# An antibody Fv at the helical face of a STAS domain

The target was a STAS domain protein from Methanoregulaceae, and its site was a surface of helices and adjoining loops.

Target sequence: MELQCENRGEIRVVRVSGRIDSSNADEFSRDIRRVITGGSRQLLLDFAGVPYINSAGLRAVLVAAKSLKMPGDRCVICGLSPEVKEIFELAGFMNILRTYPSVDDAITHW

Starting antibody Fv: VH: EVQLLESGGGLVQPGGSLRLTCATSGFSISNFAMSWVRQAPGKGLEWVSSYSASLDRTYYADSVKGRFTISRDNSKSTLSLHMNSLRAEDSALYFCAKQTFLPPSEDDLTSWGQGTLVTVSS VL: DIQMTQSPSTLSASVGDRVTITCRASQSTDGPIAWYQQKPGKAPKLLIYTTNNLESGVPSRFSGSGSGTEFTLTISSLQPDDFATYYCQHYSPRSFTFGQGTKVEIK

Computed backbone of the complex, before any changes:
Amino acid sequence: MELQCENRGEIRVVRVSGRIDSSNADEFSRDIRRVITGGSRQLLLDFAGVPYINSAGLRAVLVAAKSLKMPGDRCVICGLSPEVKEIFELAGFMNILRTYPSVDDAITHW
Amino acid sequence: EVQLLESGGGLVQPGGSLRLTCATSGFSISNFAMSWVRQAPGKGLEWVSSYSASLDRTYYADSVKGRFTISRDNSKSTLSLHMNSLRAEDSALYFCAKQTFLPPSEDDLTSWGQGTLVTVSS
Amino acid sequence: DIQMTQSPSTLSASVGDRVTITCRASQSTDGPIAWYQQKPGKAPKLLIYTTNNLESGVPSRFSGSGSGTEFTLTISSLQPDDFATYYCQHYSPRSFTFGQGTKVEIK
Repeated sequence: MELQCENRGEIRVVRVSGRIDSSNADEFSRDIRRVITGGSRQLLLDFAGVPYINSAGLRAVLVAAKSLKMPGDRCVICGLSPEVKEIFELAGFMNILRTYPSVDDAITHW
Repeated sequence: EVQLLESGGGLVQPGGSLRLTCATSGFSISNFAMSWVRQAPGKGLEWVSSYSASLDRTYYADSVKGRFTISRDNSKSTLSLHMNSLRAEDSALYFCAKQTFLPPSEDDLTSWGQGTLVTVSS
Repeated sequence: DIQMTQSPSTLSASVGDRVTITCRASQSTDGPIAWYQQKPGKAPKLLIYTTNNLESGVPSRFSGSGSGTEFTLTISSLQPDDFATYYCQHYSPRSFTFGQGTKVEIK
């Protein structure tokens, strides 16, 4: 599992690649926290390279979403596979997160 | 406040049909997986059917596949279960549920209705 | 799909007893486990979500634990209000798998 970060204007794009499971969920949590504490308040998580996420990984996304709930903050997900999208739905994330098919779609509707 | 209210249960003859309706409020039905779960008298909980809002997909237990159809109406905030070819073993209290397991807030936790009773007998 | 097997099916206990109910998954799971309490004629009530998180308003005598294939619900000191049937549930994207239930009754 790898994270690659880039900026699209004021939007911090975090590209996640690989499975998020018990072997790396702590690393994923630390990496996401580092992006948030680095001052990014406009966050786009690109999950196009993520075939699977476990409950610990979902908790890390939840923590990120909760920390970006102040006025003007934004946390958006894109690129969810059907399987991962169902996991997000059943975790209750569709109620609090906007999702888009791709990075470009998310930026267009920002 | 999240609320789920089932209706449409009743007494029906074997081979008959019923339509159950779950009226929801306090959440957007388009954001959650919705399920029907039943409980025969003196028995355990049995999952019947689910609707995935994000994928617009339906799932059924083998015991009801081909006989039951789950649907939803986002504009009316309702979930429905059309039950055909009813059998005695379908007699149960039918619950509607909003299914979540890692909610962003306590208001988003899994919630159940009170159930509607279906009795299949001659 | 993962099947959940609860044990025991029935448990007789006295007020003040420590009670442990076990669910075993048919294969190791990273998925969350929920625990429900149900009294006759009532809808199931959520007690524990995500294996070990206590629902708001649930007494602290309830706790959940486990990983892999074994998950437990513990009542540290049984109270009169706790005589009920308990269900575990494994979360699955396609279905919601329940254990067959454990009835806790007065000894």

The site included a helix bearing S55, L58, R59 and L62, and the largely helical stretch from P82 to I96. Below, binder residues are marked heavy or light, and unmarked residues are the target's. Numbering runs sequentially along each chain.

All structures, and all verdicts on binding, were computed rather than measured. Each mutant was built on the best design so far, and its swaps were carried forward only if it improved on that design.

## The heavy-chain loops along E89 to I96

The first mutant combined heavy Q99L, heavy P104A and heavy D108S in CDR-H3. Heavy Q99 had grazed L90, and heavy D108 had hydrogen-bonded to N95. Heavy P104 had rested against L62 and I96, its backbone bonded to K66. The predicted outcome, compared with the start, was a large gain, and all three swaps were kept.

The alanine retained the proline's contacts and added F93, while the serine held N95 and also bonded to the G92 backbone. The leucine still only grazed L90. Smaller side chains may have let the loop settle closer, though no swap was tested alone.

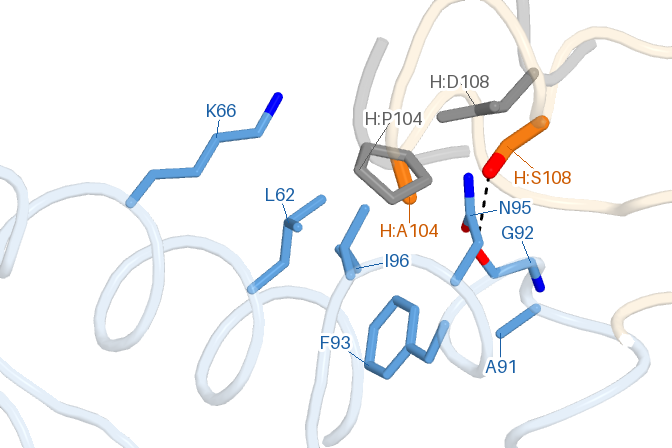
Heavy P104A and heavy D108S near L62, G92, F93 and N95, with old side chains gray, new ones orange and target residues blue. Throughout, dashed lines are the polar contacts of just the one model drawn; the discussion ignores those that don't recur across predictions.

Heavy N31D, heavy A53G and light E55Q came next. Heavy N31 had lain against M94 and N95, the heavy A53 backbone had bonded to E89, and light E55 had no regular partner. Relative to the best design so far, the swaps were predicted to disfavor complex formation. Both heavy positions kept their contacts, but heavy S54 stopped packing against K85 and E89. Glycine's flexibility may have loosened CDR-H2.

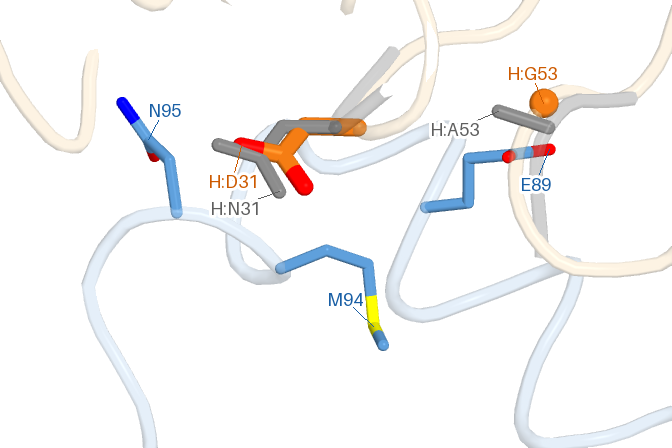
Heavy N31D and heavy A53G beside E89, M94 and N95.

Another mutant carried heavy S54N, heavy T100V and heavy F101W. The serine had touched K85 and bonded to E89, and the threonine had met G92. The phenylalanine had sat among S55, L58, L90 and A91, bonded backbone to backbone with L90. Together the swaps severely impaired modelled binding. No reliable arrangement of the complex emerged, so crowding by tryptophan remained only a guess.

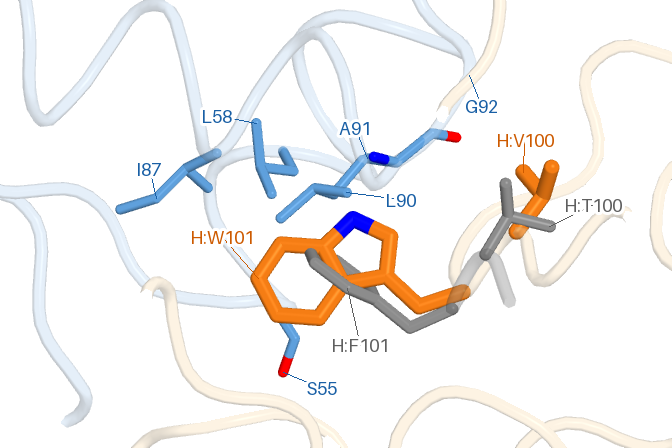
Heavy F101W and heavy T100V with S55, L58, L90, A91 and G92.

Heavy S54Q and heavy T100L altered the same contacts with K85, E89 and G92, while heavy R57N replaced an arginine that had no lasting partner. Predicted affinity fell sharply, and the binder's placement was uncertain. Both amides tried at heavy position 54 may have fitted E89 less well than serine, but each came with the loss of the heavy T100 hydroxyl.

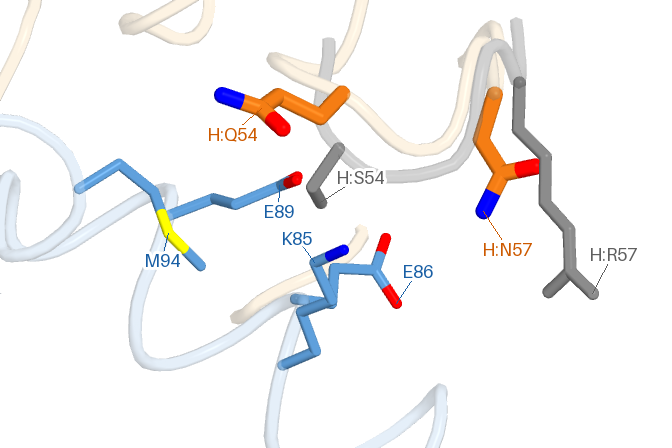
Heavy S54Q and heavy R57N near K85, E86, E89 and M94.

## The light-chain edge and the acidic helix

Heavy S105T, heavy D107S and light D30S were tried together. Heavy S105 had hydrogen-bonded to N95, which heavy D107 only brushed, and light D30 had bonded to N54 and the S22 backbone. The computed result was a large loss. With no dependable structure, the cause was unclear, although serine may have been too short to replace the bonds of light D30.

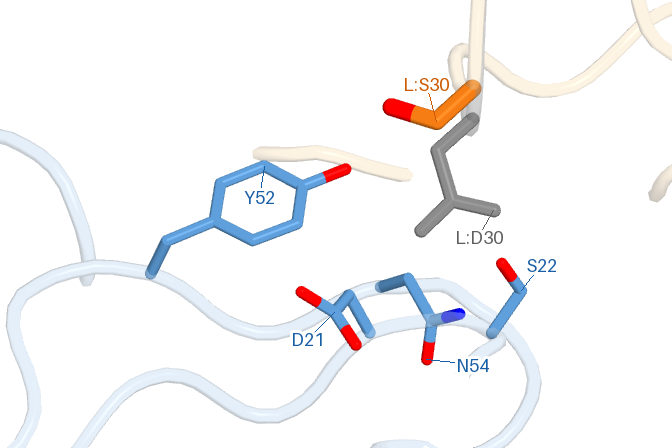
Light D30S laid onto the earlier design's pose, near S22, Y52 and N54.

The next swaps were heavy A33I, heavy L55T and light P32D. The alanine had touched E89, the leucine had lain against P82 and E86, and the proline had scarcely reached S55. The set was predicted to favor complex formation strongly, and this mutant became the best design so far.

The isoleucine reached L90 as well as E89. The threonine kept the leucine's packing and added a hydrogen bond to E86, and the aspartate bonded to S55. Heavy R57 also formed a salt bridge with E83, while heavy F101 lost contact with S55 and L58. The gain plausibly came from giving polar groups polar partners while covering more of L90.

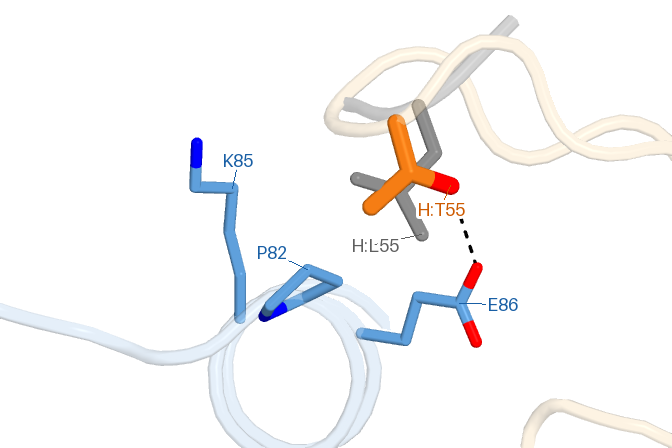
Heavy L55T beside P82, K85 and E86.

Heavy S54L replaced the serine that touched K85 and bonded to E89, while heavy L99Y and light S92N changed residues at the fringe of L90. These swaps greatly weakened predicted binding. The leucine added contact with M94 and kept the backbone bond to E89, but lacked the side-chain bond, and the other two stayed peripheral. This again suggested that E89 was best served by a small hydroxyl-bearing neighbor.

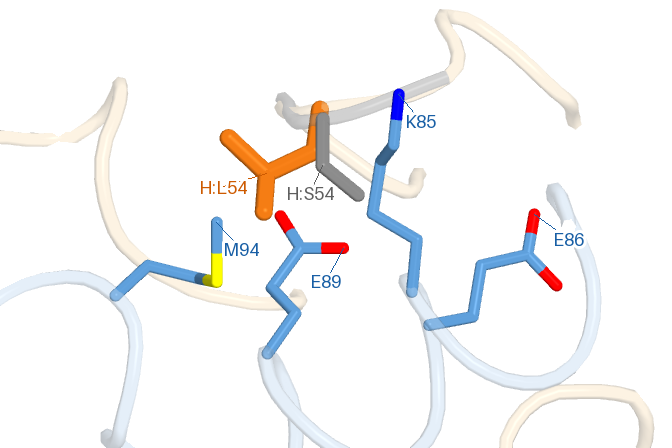
Heavy S54L among K85, E86, E89 and M94.

## The CDR-H3 tip and the surrounding loops

Heavy R57K, heavy P103H and light P93R followed. Heavy R57 had touched P82 and paired with E83. Heavy P103 had nestled among S55, L58, R59 and F93, its backbone bonded to R59, and light P93 had covered E86, I87 and L90. Computed affinity dropped steeply.

The lysine and histidine made only glancing contacts, and the new arginine gained a salt bridge to E86 but left L90. That charge pair apparently could not repay the lost proline packing and E83 bridge.

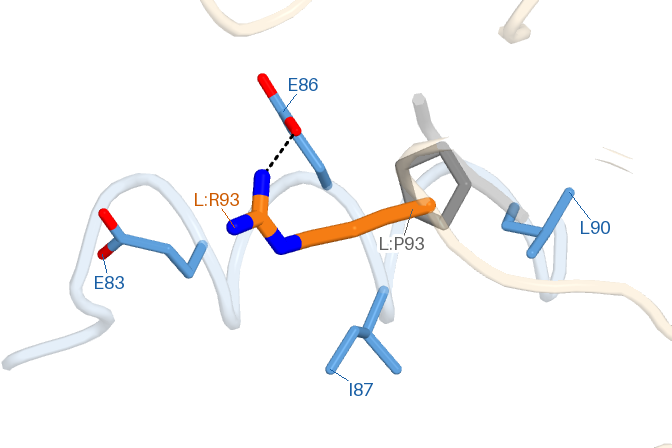
Light P93R with E83, E86, I87 and L90.

Heavy P103W changed that same CDR-H3 proline, alongside heavy N31M and heavy S52R. The asparagine had touched M94 and bonded to N95, and the serine had touched E86 and bonded to E89. Against the best design so far, the modelled outcome was a large loss. The binder could not be placed reliably, perhaps because arginine and tryptophan overfilled spaces that had held small residues.

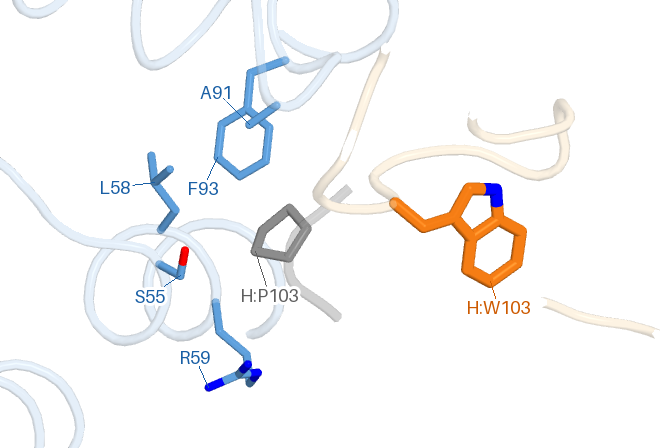
Heavy P103W laid onto the earlier design's pose, near S55, L58, R59 and F93.

Heavy N31K and heavy S52T revisited those partners of N95 and E89, and heavy L99I altered the residue skirting L90. The combination was expected to disfavor the complex strongly. The lysine kept the packing but not the N95 bond, the threonine bonded to E86 instead of E89, and heavy P103 lost L58 and F93. Even modest changes in shape seemed able to disturb this network.

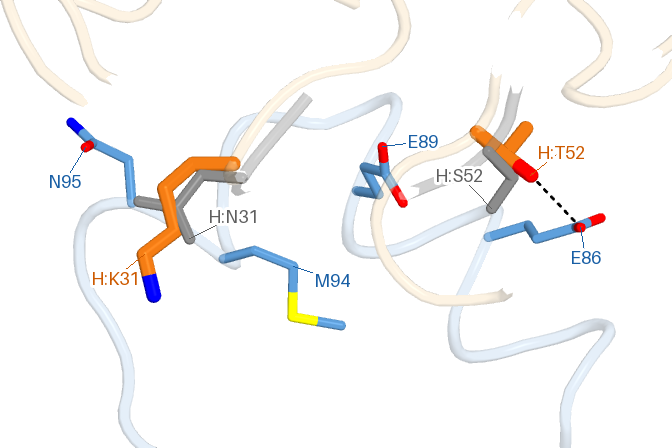
Heavy N31K and heavy S52T near E86, E89, M94 and N95.

Heavy T55L restored leucine where threonine had bonded to E86. It came with heavy T100S, at a residue lying loosely along E89 to G92, and light R94Y, at one without a stable contact. The swaps badly impaired computed binding. Although the serine bonded to the A91 backbone, the tyrosine only brushed E83 and E86. The loss of the threonine's E86 bond and of the heavy R57 salt bridge probably contributed.

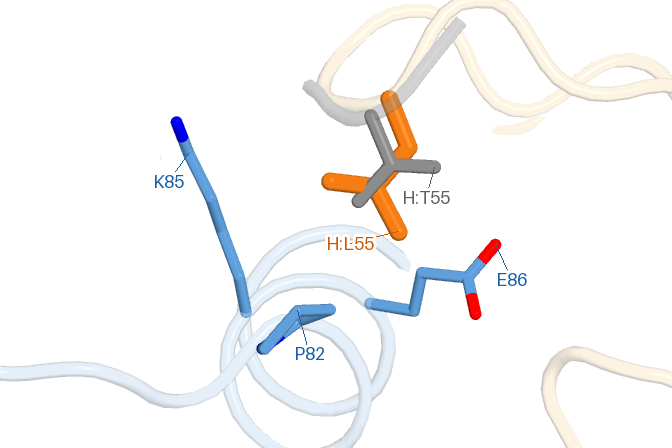
Heavy T55L next to P82, K85 and E86.

Heavy R57Y, heavy Y59N and heavy P103Y replaced, respectively, the salt-bridge partner of E83, a hydrogen-bond partner of E86 and the proline against L58 and R59. Predicted affinity decreased greatly. The binder shifted, with heavy Y57 now on L90, heavy N59 disengaged and heavy Y103 barely in contact. Removing anchors on both helices likely let it slide.

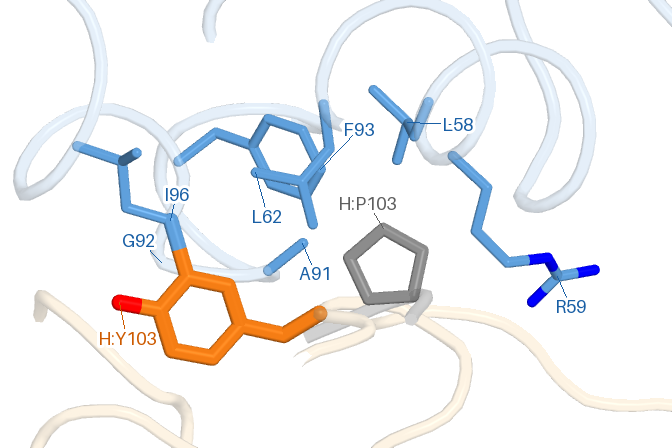
Heavy P103Y with L58, R59, L62, A91 and F93.

## Around L90 and G92

Heavy A53G, heavy T100D and light S92E made up another mutant. The alanine had bonded to E89 through its backbone, while the threonine and serine had only skimmed the surface around L90. The predicted outcome was a loss. The glycine kept its bond, the aspartate bonded to the G92 backbone and the glutamate stayed marginal, but heavy P103 lost L58. Extra flexibility, or negative charge near an acidic helix, may have outweighed the added contacts.

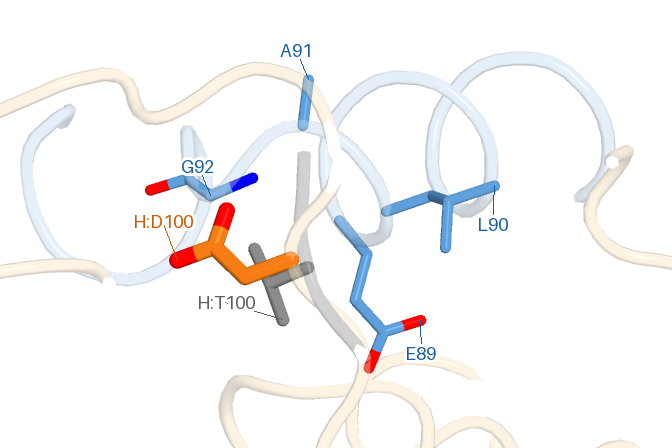
Heavy T100D beside E89, L90, A91 and G92.

Heavy S52N and heavy T55N exchanged the hydroxyl-bearing partners of E89 and E86, and heavy F101Y modified the ring resting on L90. Relative to the best design so far, the swaps strongly disfavored the modelled complex. No trustworthy geometry was available to show whether the longer amides or the more polar ring were responsible.

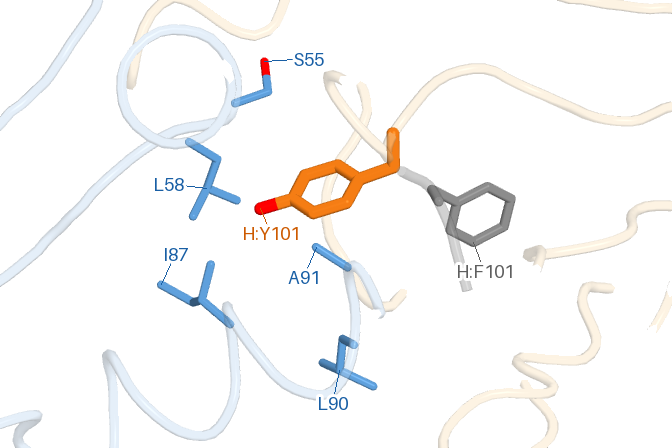
Heavy F101Y among S55, L58, I87, L90 and A91.

## The flanks at P82 and N95

In the mutant with heavy F32R, heavy T55H and heavy P103E, the old residues had engaged N95, the P82 and E86 pair, and the patch around L58, respectively. The swaps greatly reduced expected binding. The arginine hardly reached N95, the histidine kept only P82, and the glutamate found no steady partner. Charged side chains were probably poor substitutes for the two nonpolar rings, and the E86 bond was also gone.

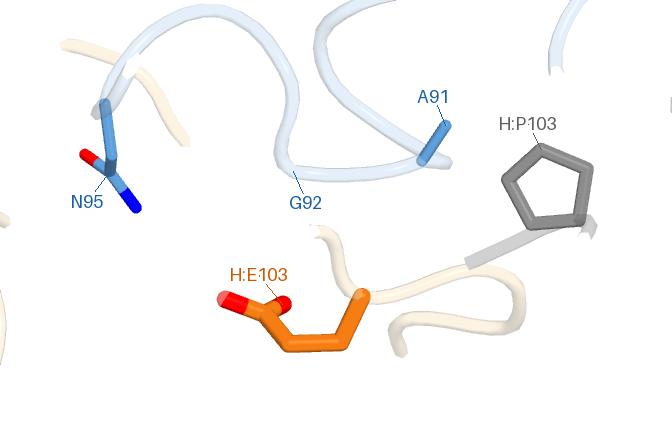
Heavy P103E near A91, G92 and N95, with the old binder laid onto the new pose.

Heavy N31L and heavy T55Y replaced residues bonded to N95 and E86, and light P93I replaced the proline over E86, I87 and L90. Modelled affinity fell far below that of the best design so far. All three new residues still touched the target, but both hydrogen bonds vanished and the isoleucine traded L90 for E83. Hydrophobic bulk seemed unable to stand in for specific polar pairings.

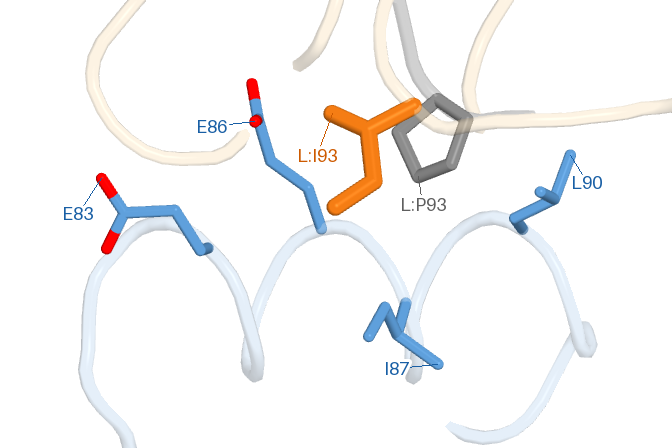
Light P93I beside E83, E86, I87 and L90.

Heavy N31K, heavy S52E and light P93G changed partners of N95, E89 and L90, respectively. The computed outcome was a large loss, with no well-defined complex. Repulsion of the new glutamate by E86 and E89 was one plausible cause, and glycine's lack of a packing surface was another.

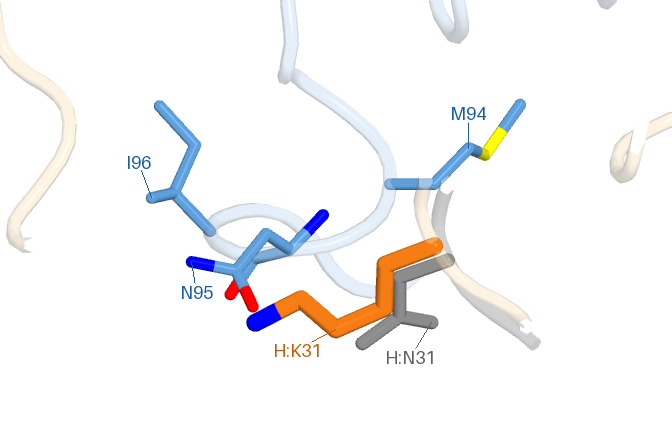
Heavy N31K laid onto the earlier design's pose, near M94, N95 and I96.

## The interface as a whole

The best design overall carried heavy A33I, heavy L55T, heavy Q99L, heavy P104A, heavy D108S and light P32D, and was predicted to bind far better than the start.

Its sequence: VH: EVQLLESGGGLVQPGGSLRLTCATSGFSISNFIMSWVRQAPGKGLEWVSSYSASTDRTYYADSVKGRFTISRDNSKSTLSLHMNSLRAEDSALYFCAKLTFLPASEDSLTSWGQGTLVTVSS VL: DIQMTQSPSTLSASVGDRVTITCRASQSTDGDIAWYQQKPGKAPKLLIYTTNNLESGVPSRFSGSGSGTEFTLTISSLQPDDFATYYCQHYSPRSFTFGQGTKVEIK

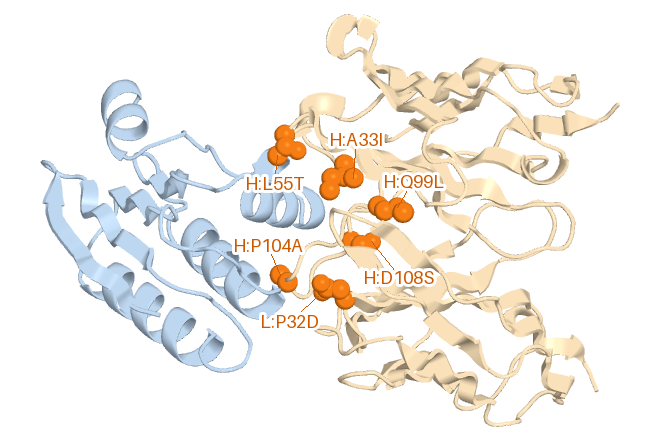
The final complex, with the target pale blue, the binder pale orange and side chains that differ from the start as orange spheres.

Along the acidic helix, the predictions favored hydroxyl groups: heavy S52 and heavy S54 for E89, and heavy T55 and heavy Y59 for E86. Heavy R57 supplied a positive charge for E83. Around L90 they favored nonpolar and aromatic cover from heavy I33, heavy F101, light Y91, light P93 and light F96.

At the CDR-H3 tip, the preferred design set compact heavy P103 against L58, R59 and F93, and hydrophobic heavy L102 against L62 and F93. Short polar side chains held the edges, pairing heavy N31 with N95, light D30 with Y52 and light D32 with S55. Small residues at heavy positions 104 and 108 accompanied a predicted gain, though neither remained a main contact.

Because swaps came in groups, the lessons for single positions were inferences. Taken together, the predictions argued against enlarging the small CDR-H2 residues, replacing heavy P103 or light P93, adding negative charge near the target's glutamates, and trading a well-placed hydrogen bond for bulk.